# Interface mutations in a minibinder against an NmrA-like protein

The target was an NmrA-like domain-containing protein from Hypocreomycetidae. Its site comprised a helix bearing phenylalanine, valine and charged side chains, together with neighbouring loops and helices.

Target sequence: MADPTPIPIILCGKTEFVGEKVIEALKPEIEVVHFILPGESGKVIIPELLRGNPPPSHPDLSTIGSGNYTRIPEAVVLGGAFEYEDIETLRDAVKAVDGSLGVSWIRQDTNLPAPPVTSPEYPKLMTKRTKEAIIELKRNGKLDRKTDRVEWY

Starting 83-residue minibinder: HEHMSEGERERERERRRLRLGVEAALQILAMFGLYDSPAARALKAEPTRENLRIVLRALIAYASRTNGLDAESVARQYRRMFN

A model of the two together, with the target as the first chain:
Amino acid sequence: MADPTPIPIILCGKTEFVGEKVIEALKPEIEVVHFILPGESGKVIIPELLRGNPPPSHPDLSTIGSGNYTRIPEAVVLGGAFEYEDIETLRDAVKAVDGSLGVSWIRQDTNLPAPPVTSPEYPKLMTKRTKEAIIELKRNGKLDRKTDRVEWY
Amino acid sequence: HEHMSEGERERERERRRLRLGVEAALQILAMFGLYDSPAARALKAEPTRENLRIVLRALIAYASRTNGLDAESVARQYRRMFN
């Protein structure tokens, strides 16, 4: 049976096209409240979402996600378009807004075997690994929104 | 590189945006089963802004014949890249 209390997250990815499909595949266990595109928007949007606020206006504001912004995200999941420096920038932006905010930043573990990114099996595998990682982190008390940490899927 | 001019930083951001746009377009092509199509090969061979525009417009047309929701999603990608 579906989990009656979906886990709210932020999803970061390269395109809304792929993001829409990942969001649907993460249901029902995981609710993506908002989707973040690469570039500058994450630095202003993510801190507000973690504070329980709707996203501020931005030219790169995504149109997908549940929009249920009172569901405060418990994790930020980042696709491969987000490199180490991108993630450091986002973490610094959150700390600059409120140094007491913590969240689990969940990145792809590139040491694990995966099909080519152009294979239709790639997004299926990444969605499965993401879902498993989030559920395990939740079970282990690592989605408490108090500790800034990097985790892997 | 803290010594880069603002003009150099802008050109670097533009190059990164183009690179990510091309990668996204190739992924969308692959999801439609078109990764080895002539359009995909042309974009891989010459990953230019103009070739990206051509591919995205072709993808909108292709998706319009098969799935209207997919067509609108690719159209949003196009507008983000070229508006």

The binder faced this site mainly through helices 1 and 4. All structures and outcomes were computed predictions, with no affinity measurements behind them. Each variant was built on and compared with the reference, the best design up to that point. Below, target residues are labelled as such; all others belong to the binder.

## p.Ser73Ile

The modelled interface deteriorated with p.Ser73Ile. In helix 4, Ser73 had rested against target Phe17 and hydrogen-bonded to its backbone and to target Glu20. With isoleucine, the binder could not be placed reliably. A side chain branching so near the backbone may have fitted this helical position poorly.

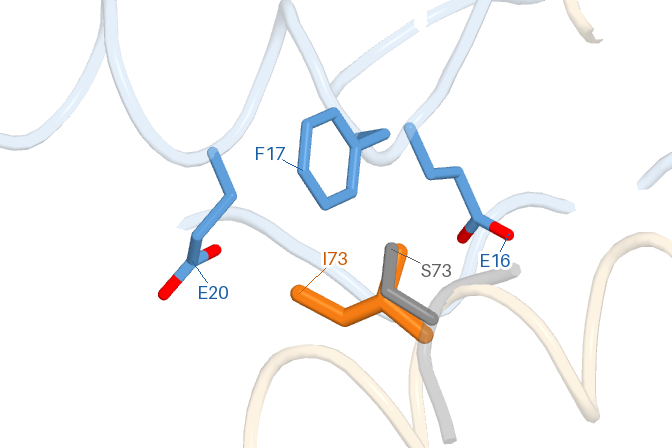
The p.Ser73Ile site, with the old side chain in gray, the new one in orange, and target Glu16, Phe17 and Glu20 in blue. The close-ups each come from a single predicted structure, whose polar contacts are dashed; some don't hold up in repeat predictions, and the text doesn't count them.

## p.Leu69Arg

The mutation p.Leu69Arg was expected to enhance affinity and entered the reference. Leu69, in helix 4, had made no lasting target contact, whereas arginine just reached target Glu20. Attraction between opposite charges may have helped, although the contact was marginal.

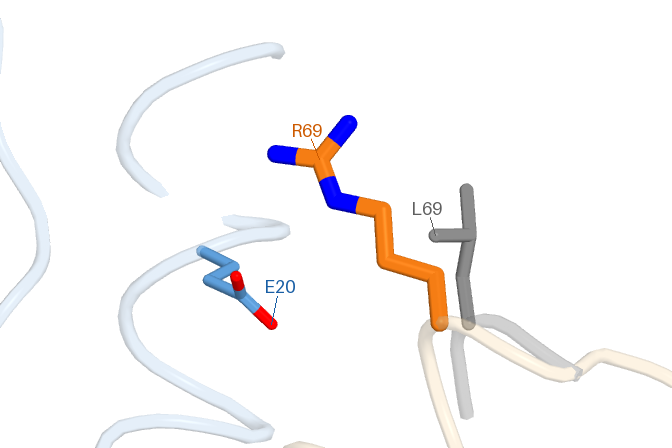
The p.Leu69Arg site beside target Glu20.

## p.Arg19Lys, p.Leu20Val and p.Met31Tyr

Together, p.Arg19Lys, p.Leu20Val and p.Met31Tyr in helix 1 were expected to reduce affinity. Position 19 lost a faint contact with target Glu83, and position 20 its packing against target Lys14 and Pro38. Tyr31 kept methionine's contacts with target Phe17 and Lys21, adding a hydrogen bond to the latter. Elsewhere, Arg16 lost its hydrogen bond to target Ala81, and Ala24 left target Lys14. No single mutation could be blamed.

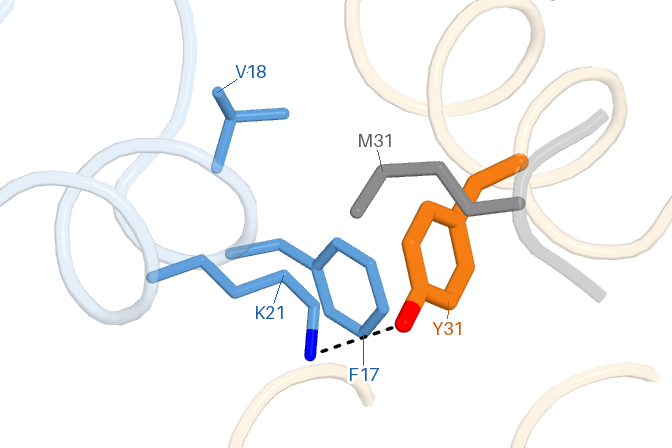
The p.Met31Tyr site with target Phe17, Val18 and Lys21.

## p.Gln27Tyr, p.Ile28Ser and p.Arg69Lys

With p.Gln27Tyr, p.Ile28Ser and p.Arg69Lys, the modelled interface deteriorated sharply. In helix 1, Gln27 had lain against target Val18 and Ile28 against target Phe17, while Arg69 had grazed target Glu20. No dependable binding arrangement emerged for the variant. Crowding by tyrosine or lost hydrophobic cover at position 28 was plausible, but neither was tested alone.

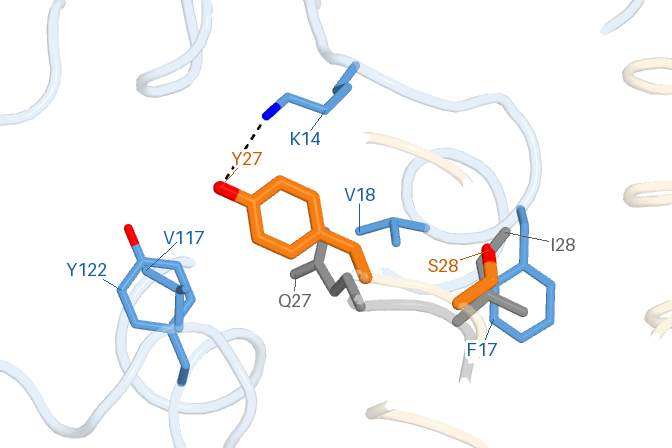
The p.Gln27Tyr and p.Ile28Ser sites with target Lys14, Phe17, Val18, Val117 and Tyr122.

## p.Leu20Phe

Reduced affinity was predicted for p.Leu20Phe. Leucine had packed against target Lys14 and Pro38, but phenylalanine found no stable partner. Arg16 also lost its bonds to target Ala81 and Asp86, and Ala24 its contact with target Lys14, suggesting that the bulky ring displaced this stretch of helix 1.

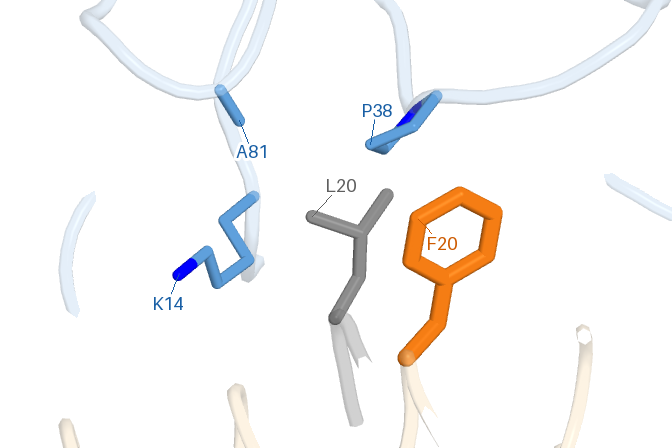
The p.Leu20Phe site among target Lys14, Pro38 and Ala81.

## p.Arg80His

After p.Arg80His in helix 4, the modelled interface deteriorated. Arginine had formed a salt bridge with target Glu16, packed against target Leu37 and hydrogen-bonded to the backbone of target Leu61. Histidine only brushed target Leu37, Pro38 and Asp60, and Val74 lost contact with target Phe17. Shorter and mostly neutral, histidine probably lacked the necessary reach and charge.

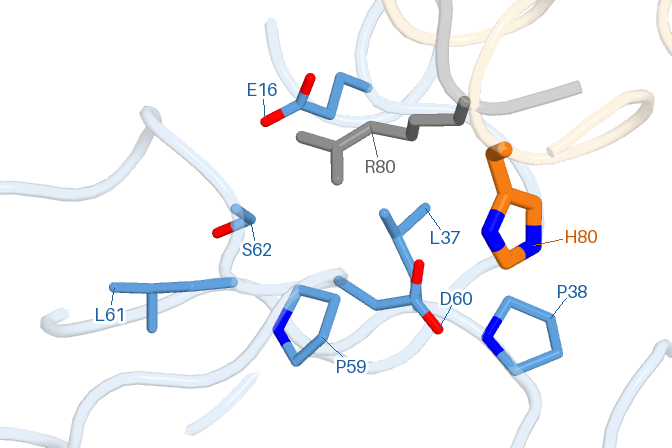
The p.Arg80His site with target residues including Glu16, Leu37, Pro38, Asp60 and Leu61.

## p.Ser73Leu

The modelled interface improved greatly with p.Ser73Leu, which was carried forward. Leucine gave up serine's hydrogen bonds but packed across target Glu16, Phe17 and Glu20. Arg76 gained packing against target Glu16 and Thr63, lost its hydrogen bond to the latter, and replaced Arg80 in bonding to the backbone of target Leu61. The contrast with isoleucine suggested that shape mattered beyond hydrophobicity: leucine branches farther from the backbone and suits helices better.

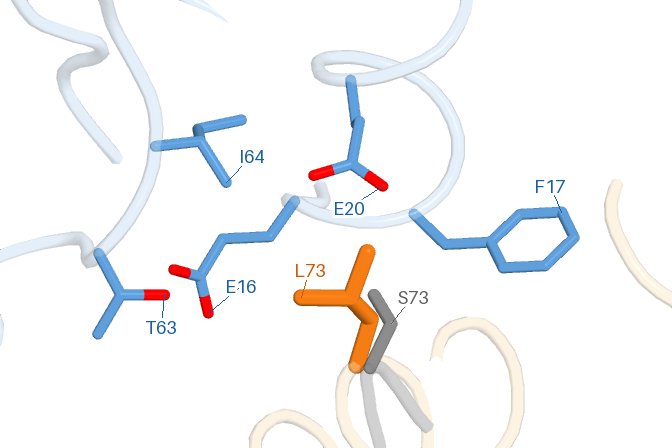
The p.Ser73Leu site with target Glu16, Phe17, Glu20, Thr63 and Ile64.

## p.Arg16Phe

The helix 1 mutation p.Arg16Phe was expected to reduce affinity. Arginine had hydrogen-bonded to the backbone of target Ala81 and formed a salt bridge with target Asp86. Phenylalanine could supply neither interaction and established no consistent packing in exchange.

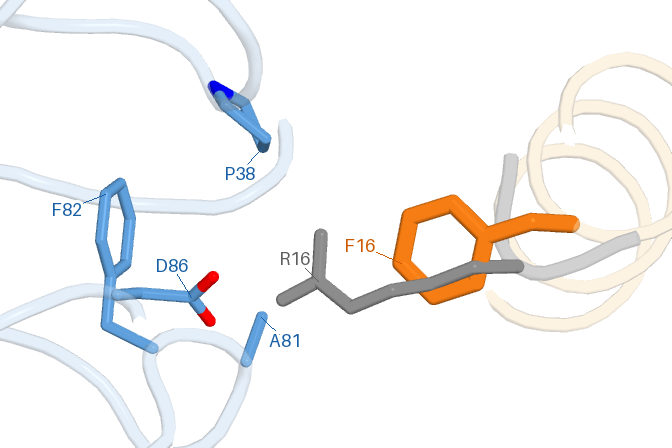
The p.Arg16Phe site with target Pro38, Ala81, Phe82 and Asp86.

## p.Asp70Leu

A large reduction in affinity was predicted for p.Asp70Leu in helix 4. Both side chains lay against target Phe17, but only aspartate paired with target Lys21. Arg69 also lost its packing against target Glu20. Negative charge therefore seemed more useful here than added hydrophobicity.

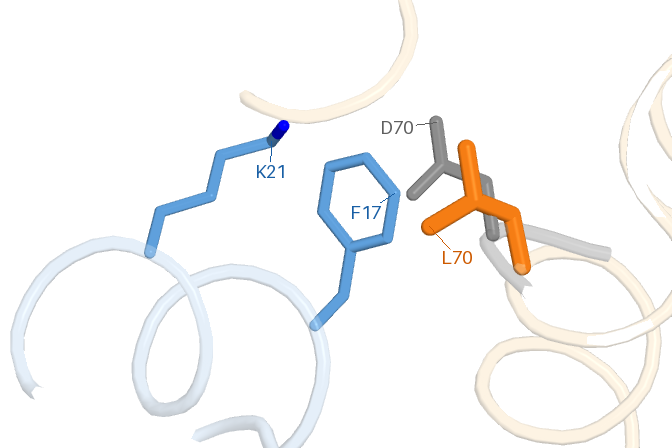
The p.Asp70Leu site beside target Phe17 and Lys21.

## p.Val74Gln

With p.Val74Gln, the modelled interface deteriorated severely. Valine had packed against target Phe17 from helix 4, and the variant yielded no trustworthy placement. A longer, polar side chain was probably difficult to bury beside the aromatic ring.

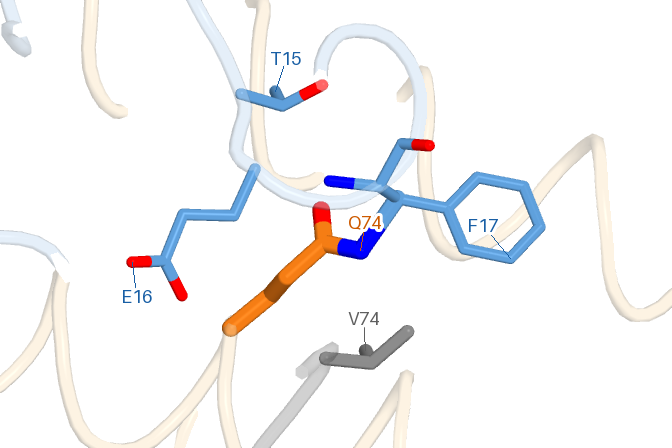
The p.Val74Gln site with target Thr15, Glu16 and Phe17.

## p.Arg69Tyr

Affinity was expected to fall with p.Arg69Tyr. In the current reference, Arg69 both packed against target Glu20 and formed a salt bridge with it; tyrosine kept only the packing. Arg76 lost its contacts with target Glu16 and switched its hydrogen bond from target Leu61 to target Thr63, while Arg80 regained the bond to target Leu61. The two lost charge pairs offered a likely explanation.

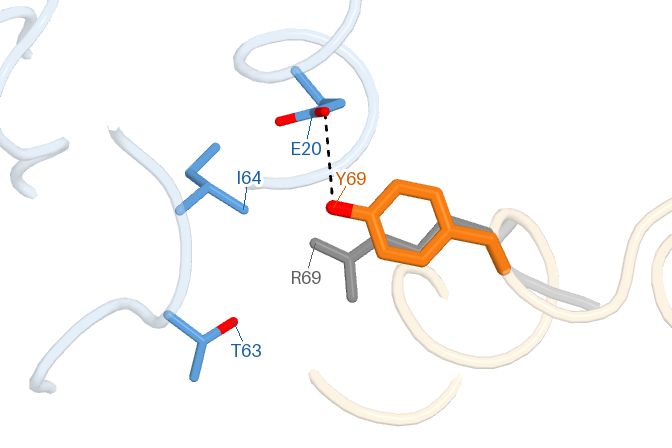
The p.Arg69Tyr site with target Glu20, Thr63 and Ile64.

## p.Ala30Lys

The modelled interface deteriorated markedly with p.Ala30Lys in helix 1. Alanine had only skimmed target Thr118. Lysine packed against that residue, but Tyr35, in a binder loop, ceased to do so. The long side chain may have intruded between the two loops.

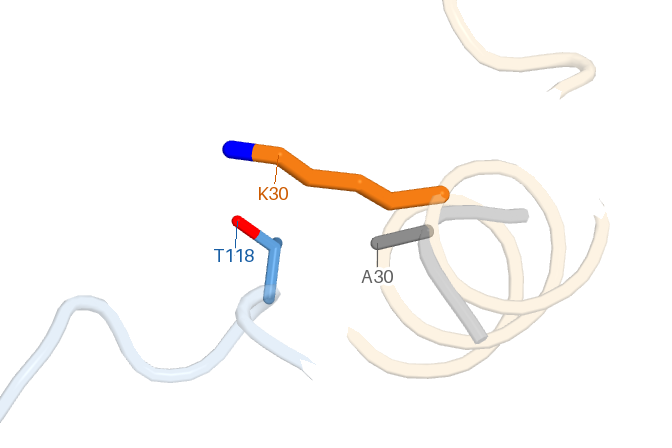
The p.Ala30Lys site beside target Thr118.

## p.Arg19Leu

Predicted affinity was essentially unchanged by p.Arg19Leu, so the reference was retained. Arginine's salt bridge with target Glu83 disappeared and leucine made no persistent contact, while Gln77 gained packing against target Thr15. The bridge was apparently either dispensable or compensated for.

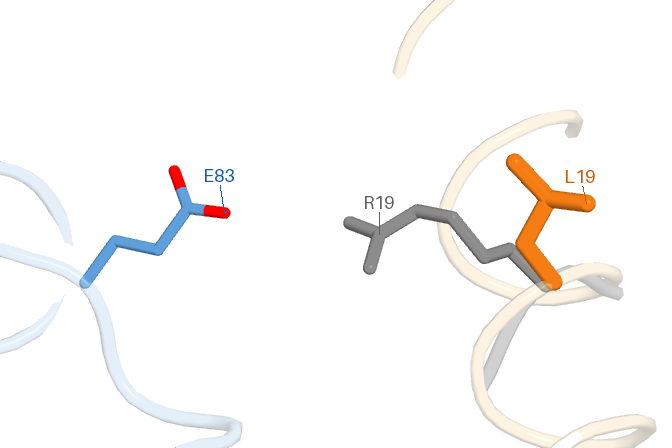
The p.Arg19Leu site with target Glu83.

## p.Leu20Val, p.Ala30Ser and p.Phe32Leu

Combining p.Leu20Val, p.Ala30Ser and p.Phe32Leu in helix 1 improved the modelled interface, and all three entered the reference. Position 20 exchanged contacts with target Pro38 and Ala81 for one with target Lys14. Ser30 hydrogen-bonded to the backbone of target Thr118, and Leu32 preserved phenylalanine's packing against target Phe17. Glu23 gained contact with target Val117, and Gln77 with target Thr15. The new hydrogen bond may have contributed, but the effects were not separated, and Val20 had also appeared in an unfavourable combination.

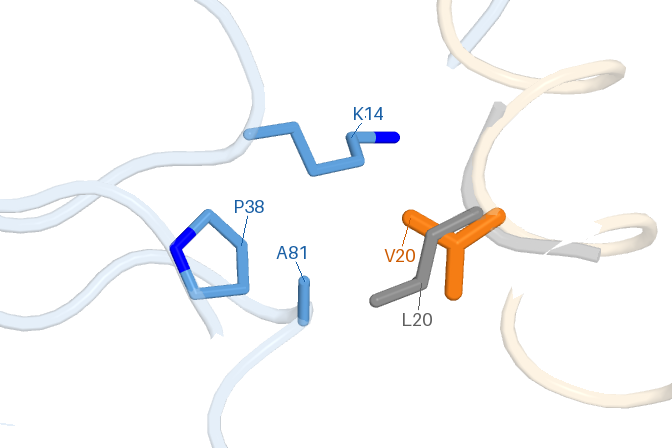
The p.Leu20Val site among target Lys14, Pro38 and Ala81.

## p.Leu32Gly

The mutation p.Leu32Gly was expected to reduce affinity. It removed leucine's contact with target Phe17 and supplied no replacement. Glycine's flexibility may also have destabilised helix 1.

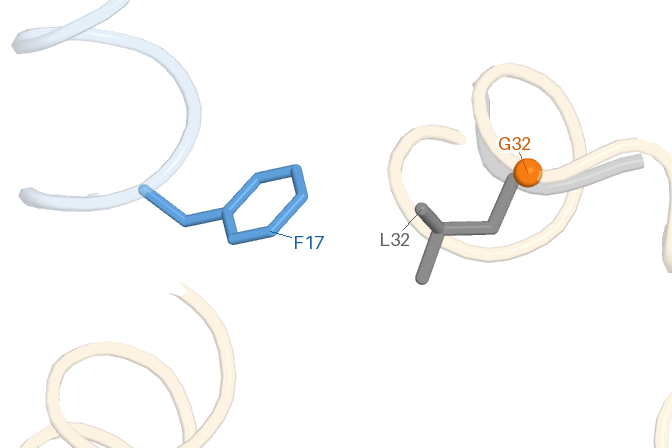
The p.Leu32Gly site beside target Phe17.

## p.Ser30Ala, p.Met31Phe and p.Tyr35Pro

When p.Ser30Ala, p.Met31Phe and p.Tyr35Pro were combined, the modelled interface deteriorated. Ala30 lacked serine's hydrogen bond and only grazed target Thr118 and Pro120. Pro35 lost tyrosine's packing against target Thr118, and Glu23 left target Val117. Phe31 kept methionine's contacts with target Phe17, Lys21 and Pro123 and added target Val18. A looser hold on the target loop may have outweighed that addition, although individual effects remained unresolved.

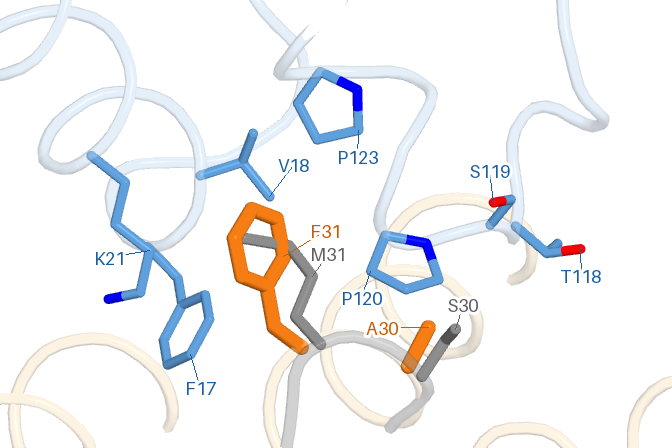
The p.Met31Phe and p.Ser30Ala sites with target residues including Phe17, Val18, Lys21, Thr118, Pro120 and Pro123.

## p.Ser30Phe

For p.Ser30Phe, the prediction was reduced affinity. Phenylalanine traded the hydrogen bond to the backbone of target Thr118 for packing against target Pro120. Taken with the lysine variant, this suggested that position 30 suited a small side chain.

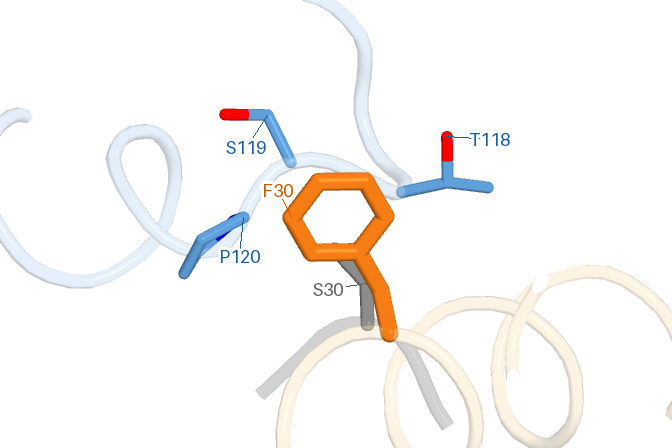
The p.Ser30Phe site with target Thr118, Ser119 and Pro120.

## The resulting design and the target's preferences

The best design carried p.Leu20Val, p.Ala30Ser, p.Phe32Leu, p.Leu69Arg and p.Ser73Leu, and its confidently modelled interface was greatly improved over the start.

Final sequence: HEHMSEGERERERERRRLRVGVEAALQILSMLGLYDSPAARALKAEPTRENLRIVLRALIAYASRTNGRDAELVARQYRRMFN

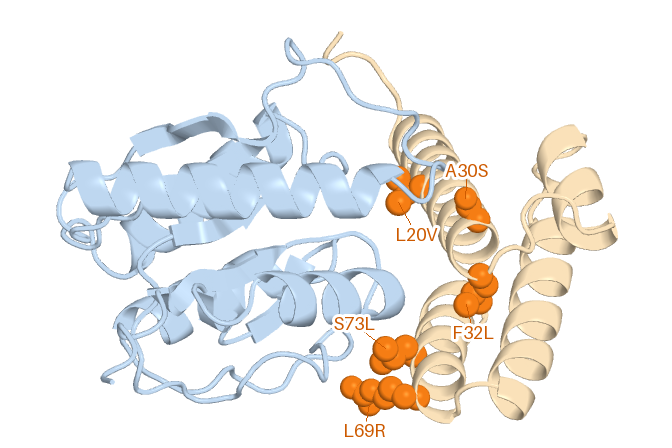
The final complex, with the target in pale blue, the binder in pale orange and side chains differing from the start as orange spheres.

The predictions favoured a hydrophobic enclosure for target Phe17, built from Ile28, Met31, Leu32, Leu73 and Val74. Around it they favoured complementary charges: Asp70 for target Lys21, Arg69 for target Glu20 and Arg16 for target Asp86. Arginine was also preferred to histidine at position 80, where it finally paired with target Asp60. Glu23 and Arg76 bridged to target Lys14 and Glu16, respectively, but were never varied. At target Thr118, the preferred arrangement was a small hydrogen-bonding residue at position 30 alongside Tyr35.

The predictions argued against bulky residues at position 30, phenylalanine at 20, isoleucine at 73, glycine at 32 and glutamine at 74. They also disfavoured replacing the charges at 16, 69 or 70 with aromatic or aliphatic side chains, whereas position 19 tolerated leucine.